The target was a BolA/IbaG family iron-sulfur metabolism protein from Buchnera aphidicola. Its binding site combined the edge of a β-sheet with an adjoining helical surface and a short loop.

Target sequence: MNIDTLKLHLQKHVQLKELYLTGDKNYIHIIAVGEIFNHLTNLERQKIIYQPLTCYIIKKKIHAITIDTFTPEEWYKSKKNKKNDTTNI

Starting design, a 94-residue minibinder: MKREVKKISEDTLKAIVSDDNGNVLVEKEFKVKDLGDIKAEEISKAEIKPLEVEYLPEYGVVLFPFEIIDKDGKKLKEVVLPIFESEVESLKLQ

Computed backbone of the complex, before any changes:
């Protein structure tokens, strides 16, 4: 399994605006940004990301996955607190 | 059914699923460093809040989601930990 292949697979199954995958064959870190997360619980957000990956998790016996989900508003807010309230950089 | 994450040492955690009588059903040790850039000091002060586990019997795996919450109530990290029944059975049967 290749990180780039896994990223493409996830992008095909989940409507995301930004997606970042890092890690190795045992430990995967995912940051996912998308409007799909609006009005969802943390568990629902987690399931959206790991459900398409179930076969890879099982086949490769992944040891742990960290999944950080953000709406675009949450993501933008966390990044721009120091710079500005809008996109006027 | 009860679920918890214990802090075994400064660098090691253990996820545990037990029945209502306290009998352990599945468990798995894992390293803090394997969860990304989380410092041992942050973990020692954090609350680890288990979420609802999901059993996938067709695959022989328990998916154990949990949150790491700092002392101020802010979510630091969300984790899904797969615990494979075959790994536990293999160790016990050998």

At the start, binder E78 and V80 formed backbone hydrogen bonds with target I67 and I65, joining a binder strand to the target's sheet. On one side of this pairing, the binder met target helix residues including N42, Y50 and I58; on the other, a binder loop reached target Y27. All structures and outcomes here were computed predictions, and none came from an experiment. Each step made one or more replacements in the binder, starting from the running best.

The first step, L81→E, was predicted to impair binding. Binder L81, in the pairing strand, had rested against target A64, and with glutamate there the binder could no longer be placed reliably. A charge was probably hard to accommodate against alanine's nonpolar methyl group. Leucine stayed.

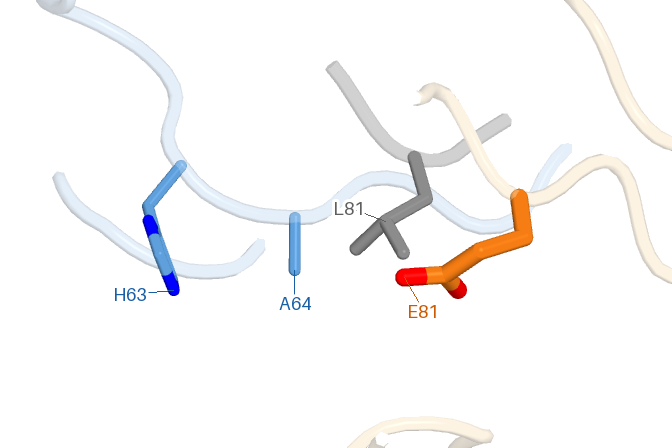
Binder L81→E near target H63 and A64, with the old side chain in gray, the new one in orange and target residues in blue. Here and below, any dashes link polar atoms that lie close in one sampled model; only those that persist from model to model count as bonds in the text.

With K28→R and E54→D together, computed binding went up, and the pair entered the running best. Both lay in binder strands. Arginine kept the hydrogen bond to the backbone of target H63 and also leaned on that residue, while the shorter aspartate kept the hydrogen bond to target Y50 and added packing against it. A closer fit at either site could have accounted for the gain.

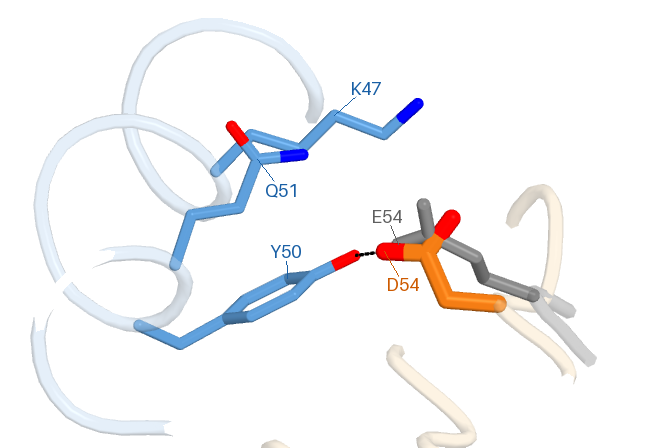
Binder E54→D beside target K47, Y50 and Q51.

K77→R with L81→Q, both in the pairing strand, was computed to be strongly unfavorable and was dropped. Binder K77 had lain against target T66 and formed a salt bridge with target D68, whereas binder L81 only grazed target H63 and A64. The variant had no dependable binding geometry. Since arginine preserved the charge, another polar residue at position 81 was a plausible cause, though it was not isolated.

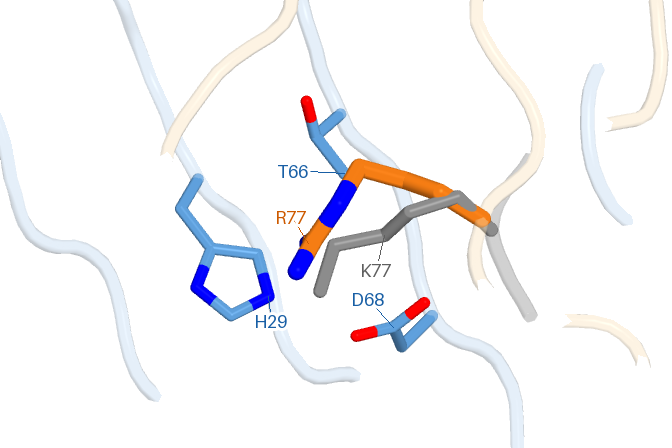
Binder K77→R with target H29, T66 and D68.

Computed binding fell sharply with L51→A, F84→L and S86→T, and none was kept. In the binder's loops, alanine gave up the contact with target L43, and threonine lost a light touch on target K61. Binder L84 still met target I57 and I58 but traded target K61 for K60. The binder also shifted, and its D54 left target Y50 for L43 and K47. Shrinking two hydrophobic side chains may have let it slide.

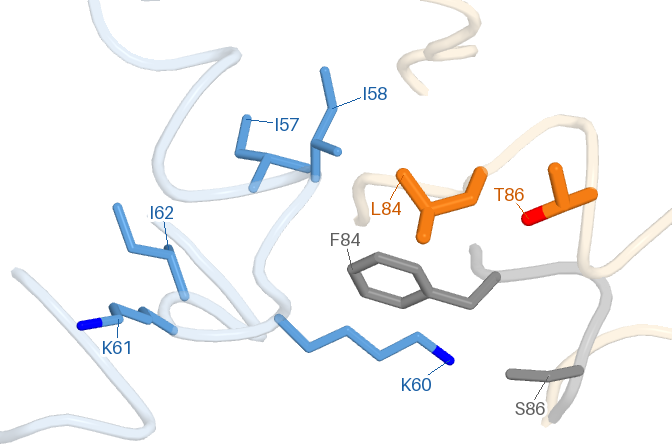
Binder F84→L and S86→T among target I57, I58, K60, K61 and I62.

L63→Q, in a binder strand facing the helical surface, was expected to hurt binding. Glutamine lay against target Y50 as leucine had, and binder D54 even gained a hydrogen bond to target Q51, so the contacts alone did not explain the decline. A polar amide may have been a poorer partner for the aromatic ring. The running best kept leucine.

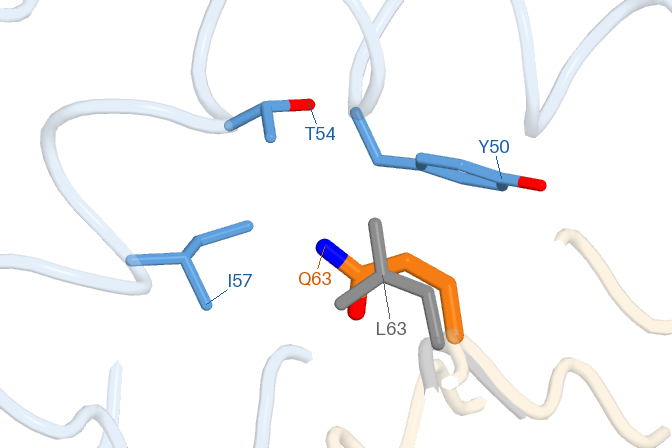
Binder L63→Q facing target Y50, T54 and I57.

The next step, E78→S, was predicted to stabilize the complex and was carried forward. Serine retained the backbone pairing with target I67 and the packing against target Q46, but lost glutamate's hydrogen bond to Q46. Binder P82 also lost contact with target H63. No new contact explained the gain; perhaps a small, uncharged side chain fitted more easily where the strands met.

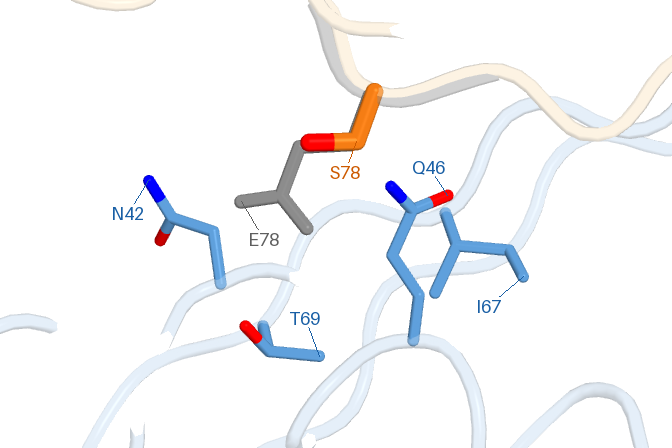
Binder E78→S near target N42, Q46, I67 and T69.

Combining D54→Y, V61→Y and L81→Q was predicted to impair binding severely, and the set was discarded. Binder D54 had hydrogen-bonded to target Y50, binder V61 had sat against target I58, and binder L81 had brushed target H63 and A64. Afterward, no reliable arrangement of the complex emerged. The tyrosines may have crowded the helical surface, although the same loss of placement had accompanied both earlier polar replacements at position 81.

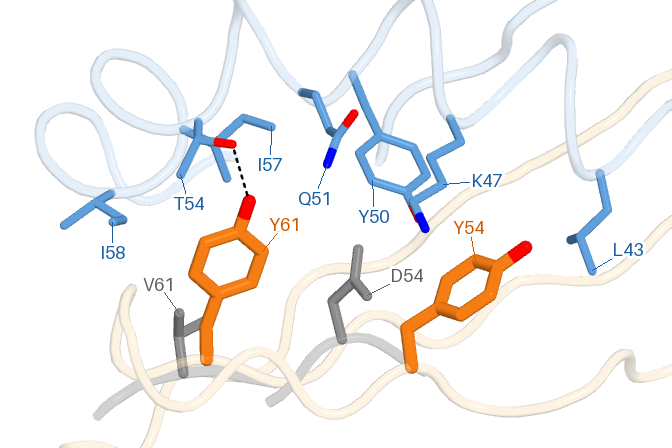
Binder D54→Y and V61→Y opposite target residues including K47, Y50, T54 and I58.

F66→L left computed binding essentially unchanged, so phenylalanine remained. Either side chain at this binder strand position only skimmed target Q46, which suggested a minor role at the interface. Changes elsewhere may have offset each other: binder D54 and L81 gained contacts with target Q51 and A64, while binder K75 and K77 lost packing against target N42 and T66.

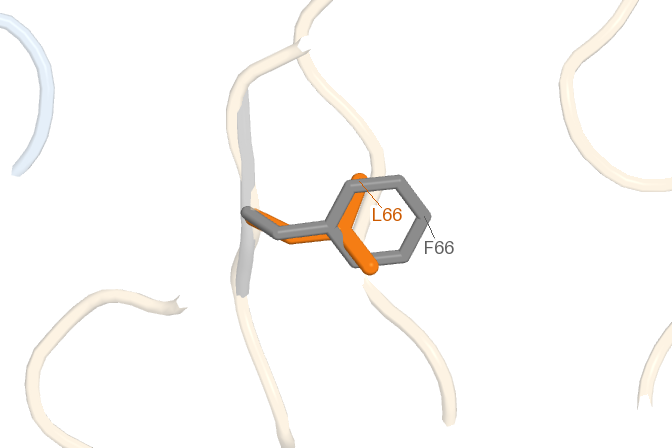
Binder F66→L, with no target residue near enough to be drawn.

S78→I was computed to be unfavorable, and serine was retained. Isoleucine preserved the backbone bond to target I67 and the contact with target Q46, and it also reached target N42. Next door, binder V79 settled against target T66. The added contact evidently did not pay, possibly because a branched hydrocarbon suited the target's nearby amide groups less well than a small hydroxyl.

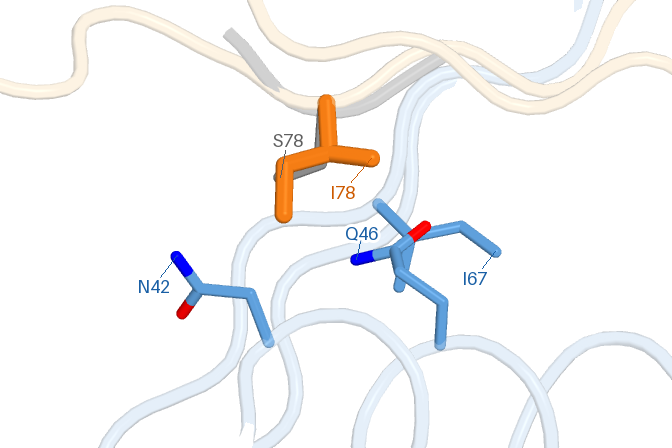
Binder S78→I beside target N42, Q46 and I67.

L13→Y, R28→K and V88→N were together predicted to improve binding, and all three joined the running best. Neither binder position 13, in a strand, nor 88, in a loop, touched the target consistently before or after. The restored lysine kept the hydrogen bond to the backbone of target H63 without arginine's extra packing. Binder L35 gained contact with target Y27, and binder K77 lost it with target T66. These changes offered no clear explanation, and no single replacement could be credited.

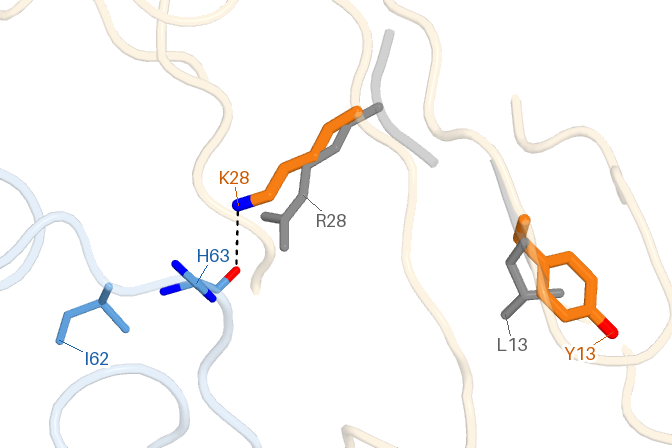
Binder R28→K and L13→Y, shown with target I62 and H63.

A step combining L35→A, S78→M and F84→Y was predicted to destabilize the complex greatly and was set aside. Alanine lost the loop's leucine contact with target Y27, and methionine spread across target N42, Q46, I67 and T69. Tyrosine exchanged packing against target I57 and I58 for hydrogen bonds to the backbone of target I57 and I62. Binder K28 and K75 also lost their hydrogen bonds to target H63 and N42. Lost hydrophobic contact and added bulk at position 78 were both possible causes.

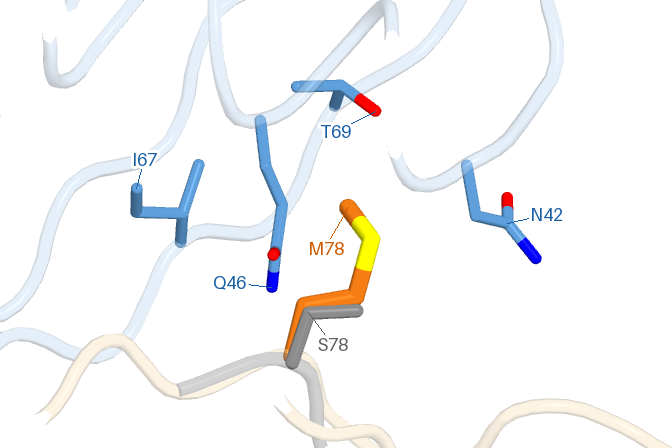
Binder S78→M with target N42, Q46, I67 and T69.

V80→E alone sent computed binding steeply down, so valine stayed. Glutamate maintained the backbone bond to target I65 and still lay against target Y50, but packing was lost between binder L35, D54 and V61 and target Y27, Y50 and I58, respectively. The likely cost was burying a charge in the middle of the pairing strand, where valine had offered a nonpolar surface.

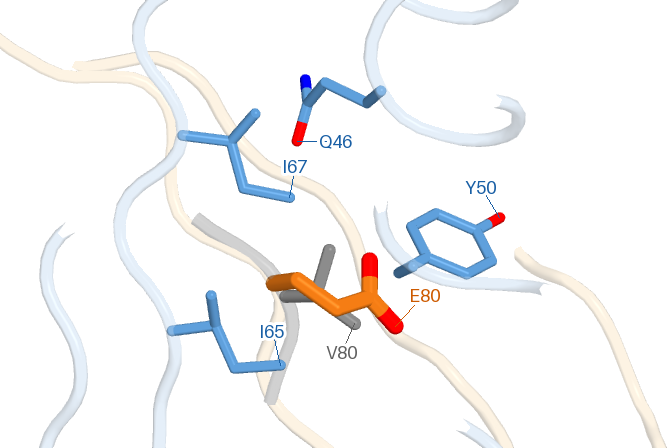
Binder V80→E among target Q46, Y50, I65 and I67.

F84→L, this time by itself, was expected to hurt binding. Phenylalanine, farther along the pairing strand, had covered target I57, I58 and K61, whereas leucine made no lasting contact. Contacts gained elsewhere, such as binder L81 with target A64, did not compensate. The patch seemed to call for the reach and breadth of the ring, which was kept.

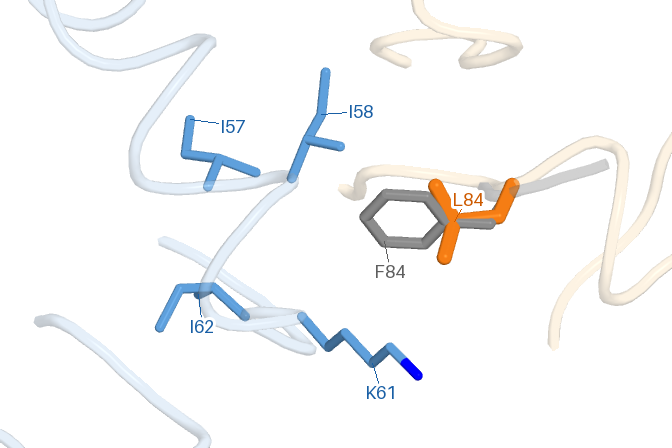
Binder F84→L near target I57, I58, K61 and I62.

L63→Y made no appreciable difference to computed binding and was not adopted. Tyrosine kept the contact with target Y50, extended to target T54 and I57, and hydrogen-bonded to that threonine. However, other packing disappeared, including binder V61 against target I58. Taken with the glutamine result, this suggested that the position needed a substantial nonpolar surface, which either leucine or an aromatic ring could supply.

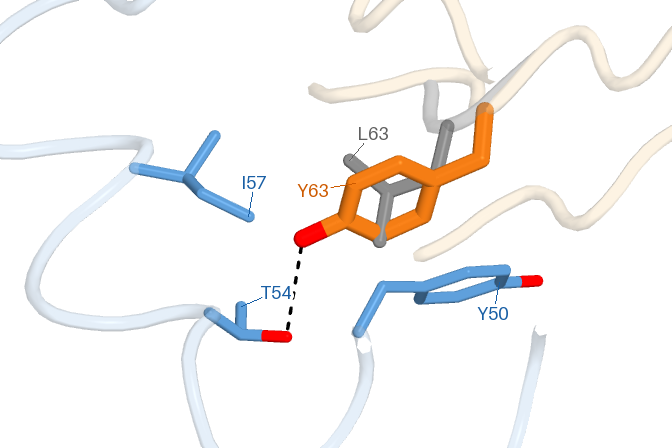
Binder L63→Y facing target Y50, T54 and I57.

D34→W, in a binder loop, was computed to be favorable and became part of the running best. Aspartate had by then only rested against target Y27. Tryptophan hydrogen-bonded to it and lay across target Y27, H63 and A64, so the large indole probably helped by spanning a surface that aspartate could not. Binder E67, K77 and L81 also gained packing, while binder L35 let go of target Y27 and binder S78 lost a hydrogen bond to target N42.

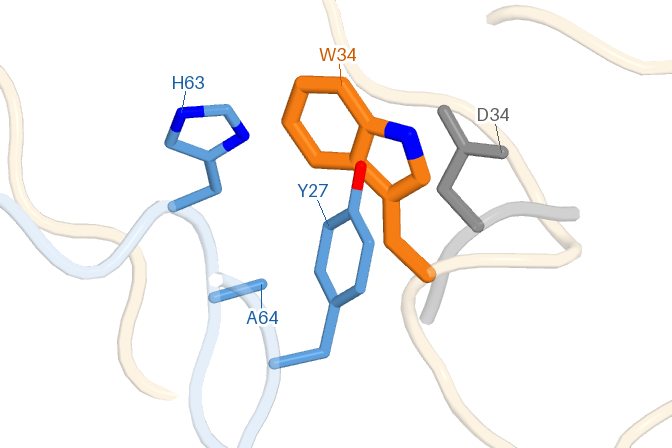
Binder D34→W beside target Y27, H63 and A64.

In the same loop, G36→H was predicted to impair binding. Glycine had been at the fringe of target H29, and histidine only grazed target T66. Meanwhile, binder W34 lost its hydrogen bond to target Y27 and its contact with target H63 and A64. Glycine, which remained, may have allowed a backbone shape that positioned the tryptophan.

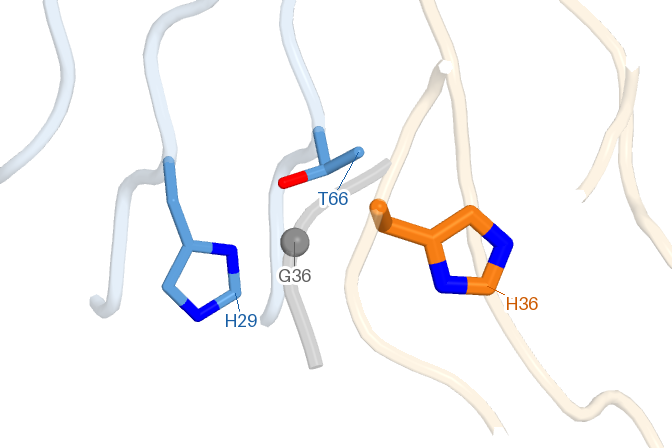
Binder G36→H near target H29 and T66.

L35→P with D54→E was expected to hurt binding badly, and neither was retained. Proline lost leucine's marginal contacts with target H29 and T66. Glutamate hydrogen-bonded to target Y50 and Q51 but lacked aspartate's salt bridge to target K47. Binder W34 also came away from target Y27, which met binder K31 instead. Proline may have distorted the loop, but its effect could not be separated from that of the longer acid.

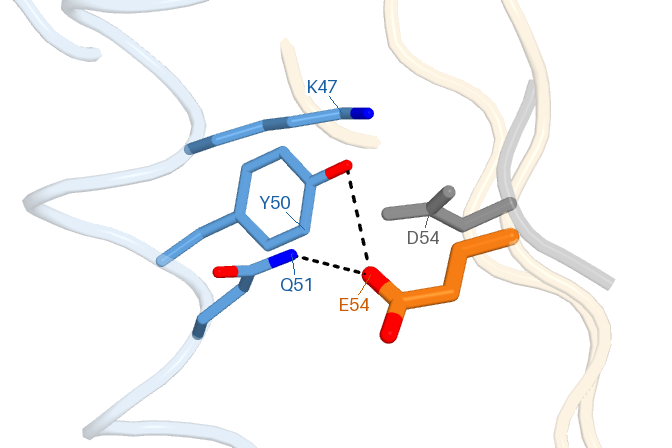
Binder D54→E with target K47, Y50 and Q51.

Computed binding went down with L51→M and K77→Q, leaving the running best unchanged. Methionine met target L43 as leucine had, but neutral glutamine lost the salt bridge to target D68 and scarcely reached target T66. Binder W34 also parted from target Y27, and binder K28 lost its hydrogen bond to target H63. The missing charge pair was a reasonable suspect, though it was not tested alone.

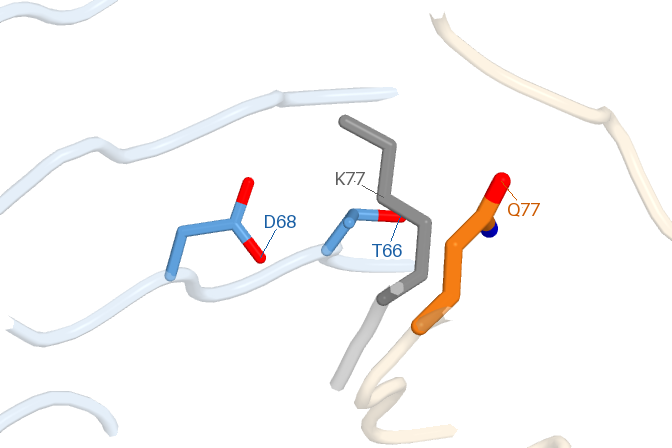
Binder K77→Q beside target T66 and D68.

E52→V together with V80→I was predicted to destabilize the complex and was not carried forward. Binder loop position 52 stayed at the margin of target L43. Isoleucine kept the backbone bond to target I65 and the contact with target Y50, and extended to target Q46 and I67, while binder S78 lost its packing against target Q46. The extra bulk may have crowded the paired strands, or removing the loop's charge may have mattered.

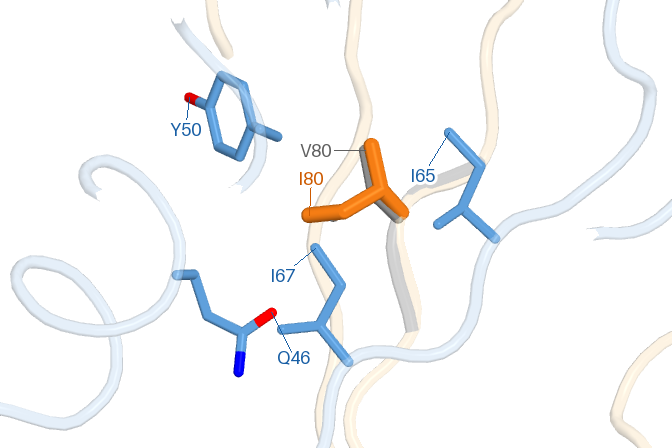
Binder V80→I among target Q46, Y50, I65 and I67.

The overall best was the design produced by the D34→W step, and its predicted binding was far better than that of the start. It carried L13→Y, D34→W, E54→D, E78→S and V88→N, with position 28 back to lysine.

Final sequence: MKREVKKISEDTYKAIVSDDNGNVLVEKEFKVKWLGDIKAEEISKAEIKPLEVDYLPEYGVVLFPFEIIDKDGKKLKSVVLPIFESENESLKLQ

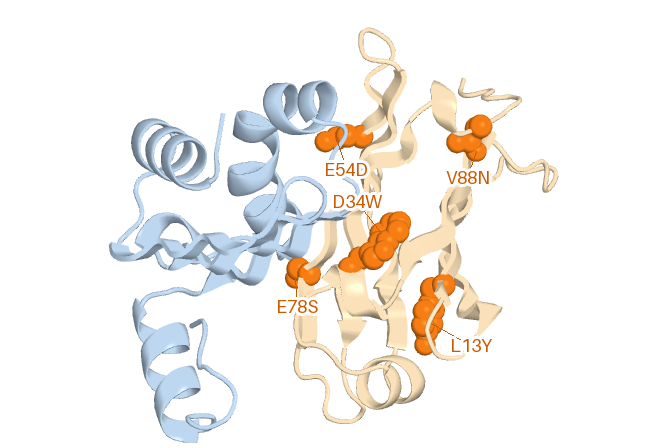
The whole final complex, with the target in pale blue, the binder in pale orange and the side chains that differ from the start as orange spheres.

The predictions favored a binder strand paired with target I65 and I67, carrying a small polar serine at position 78, a compact valine at 80 and a nonpolar leucine at 81. Around it, they favored binder W34 across target Y27, H63 and A64, binder F84 near target I58 and K61, and leucine or tyrosine at binder position 63 against target Y50. The best model also had salt bridges from binder D54 and K77 to target K47 and D68, although those positions were only changed alongside others, as were 13 and 88. The predictions argued against glutamate at binder positions 80 and 81, glutamine at 63, a bulky hydrophobic residue at 78, leucine in place of the ring at 84, and histidine in place of the loop glycine at 36.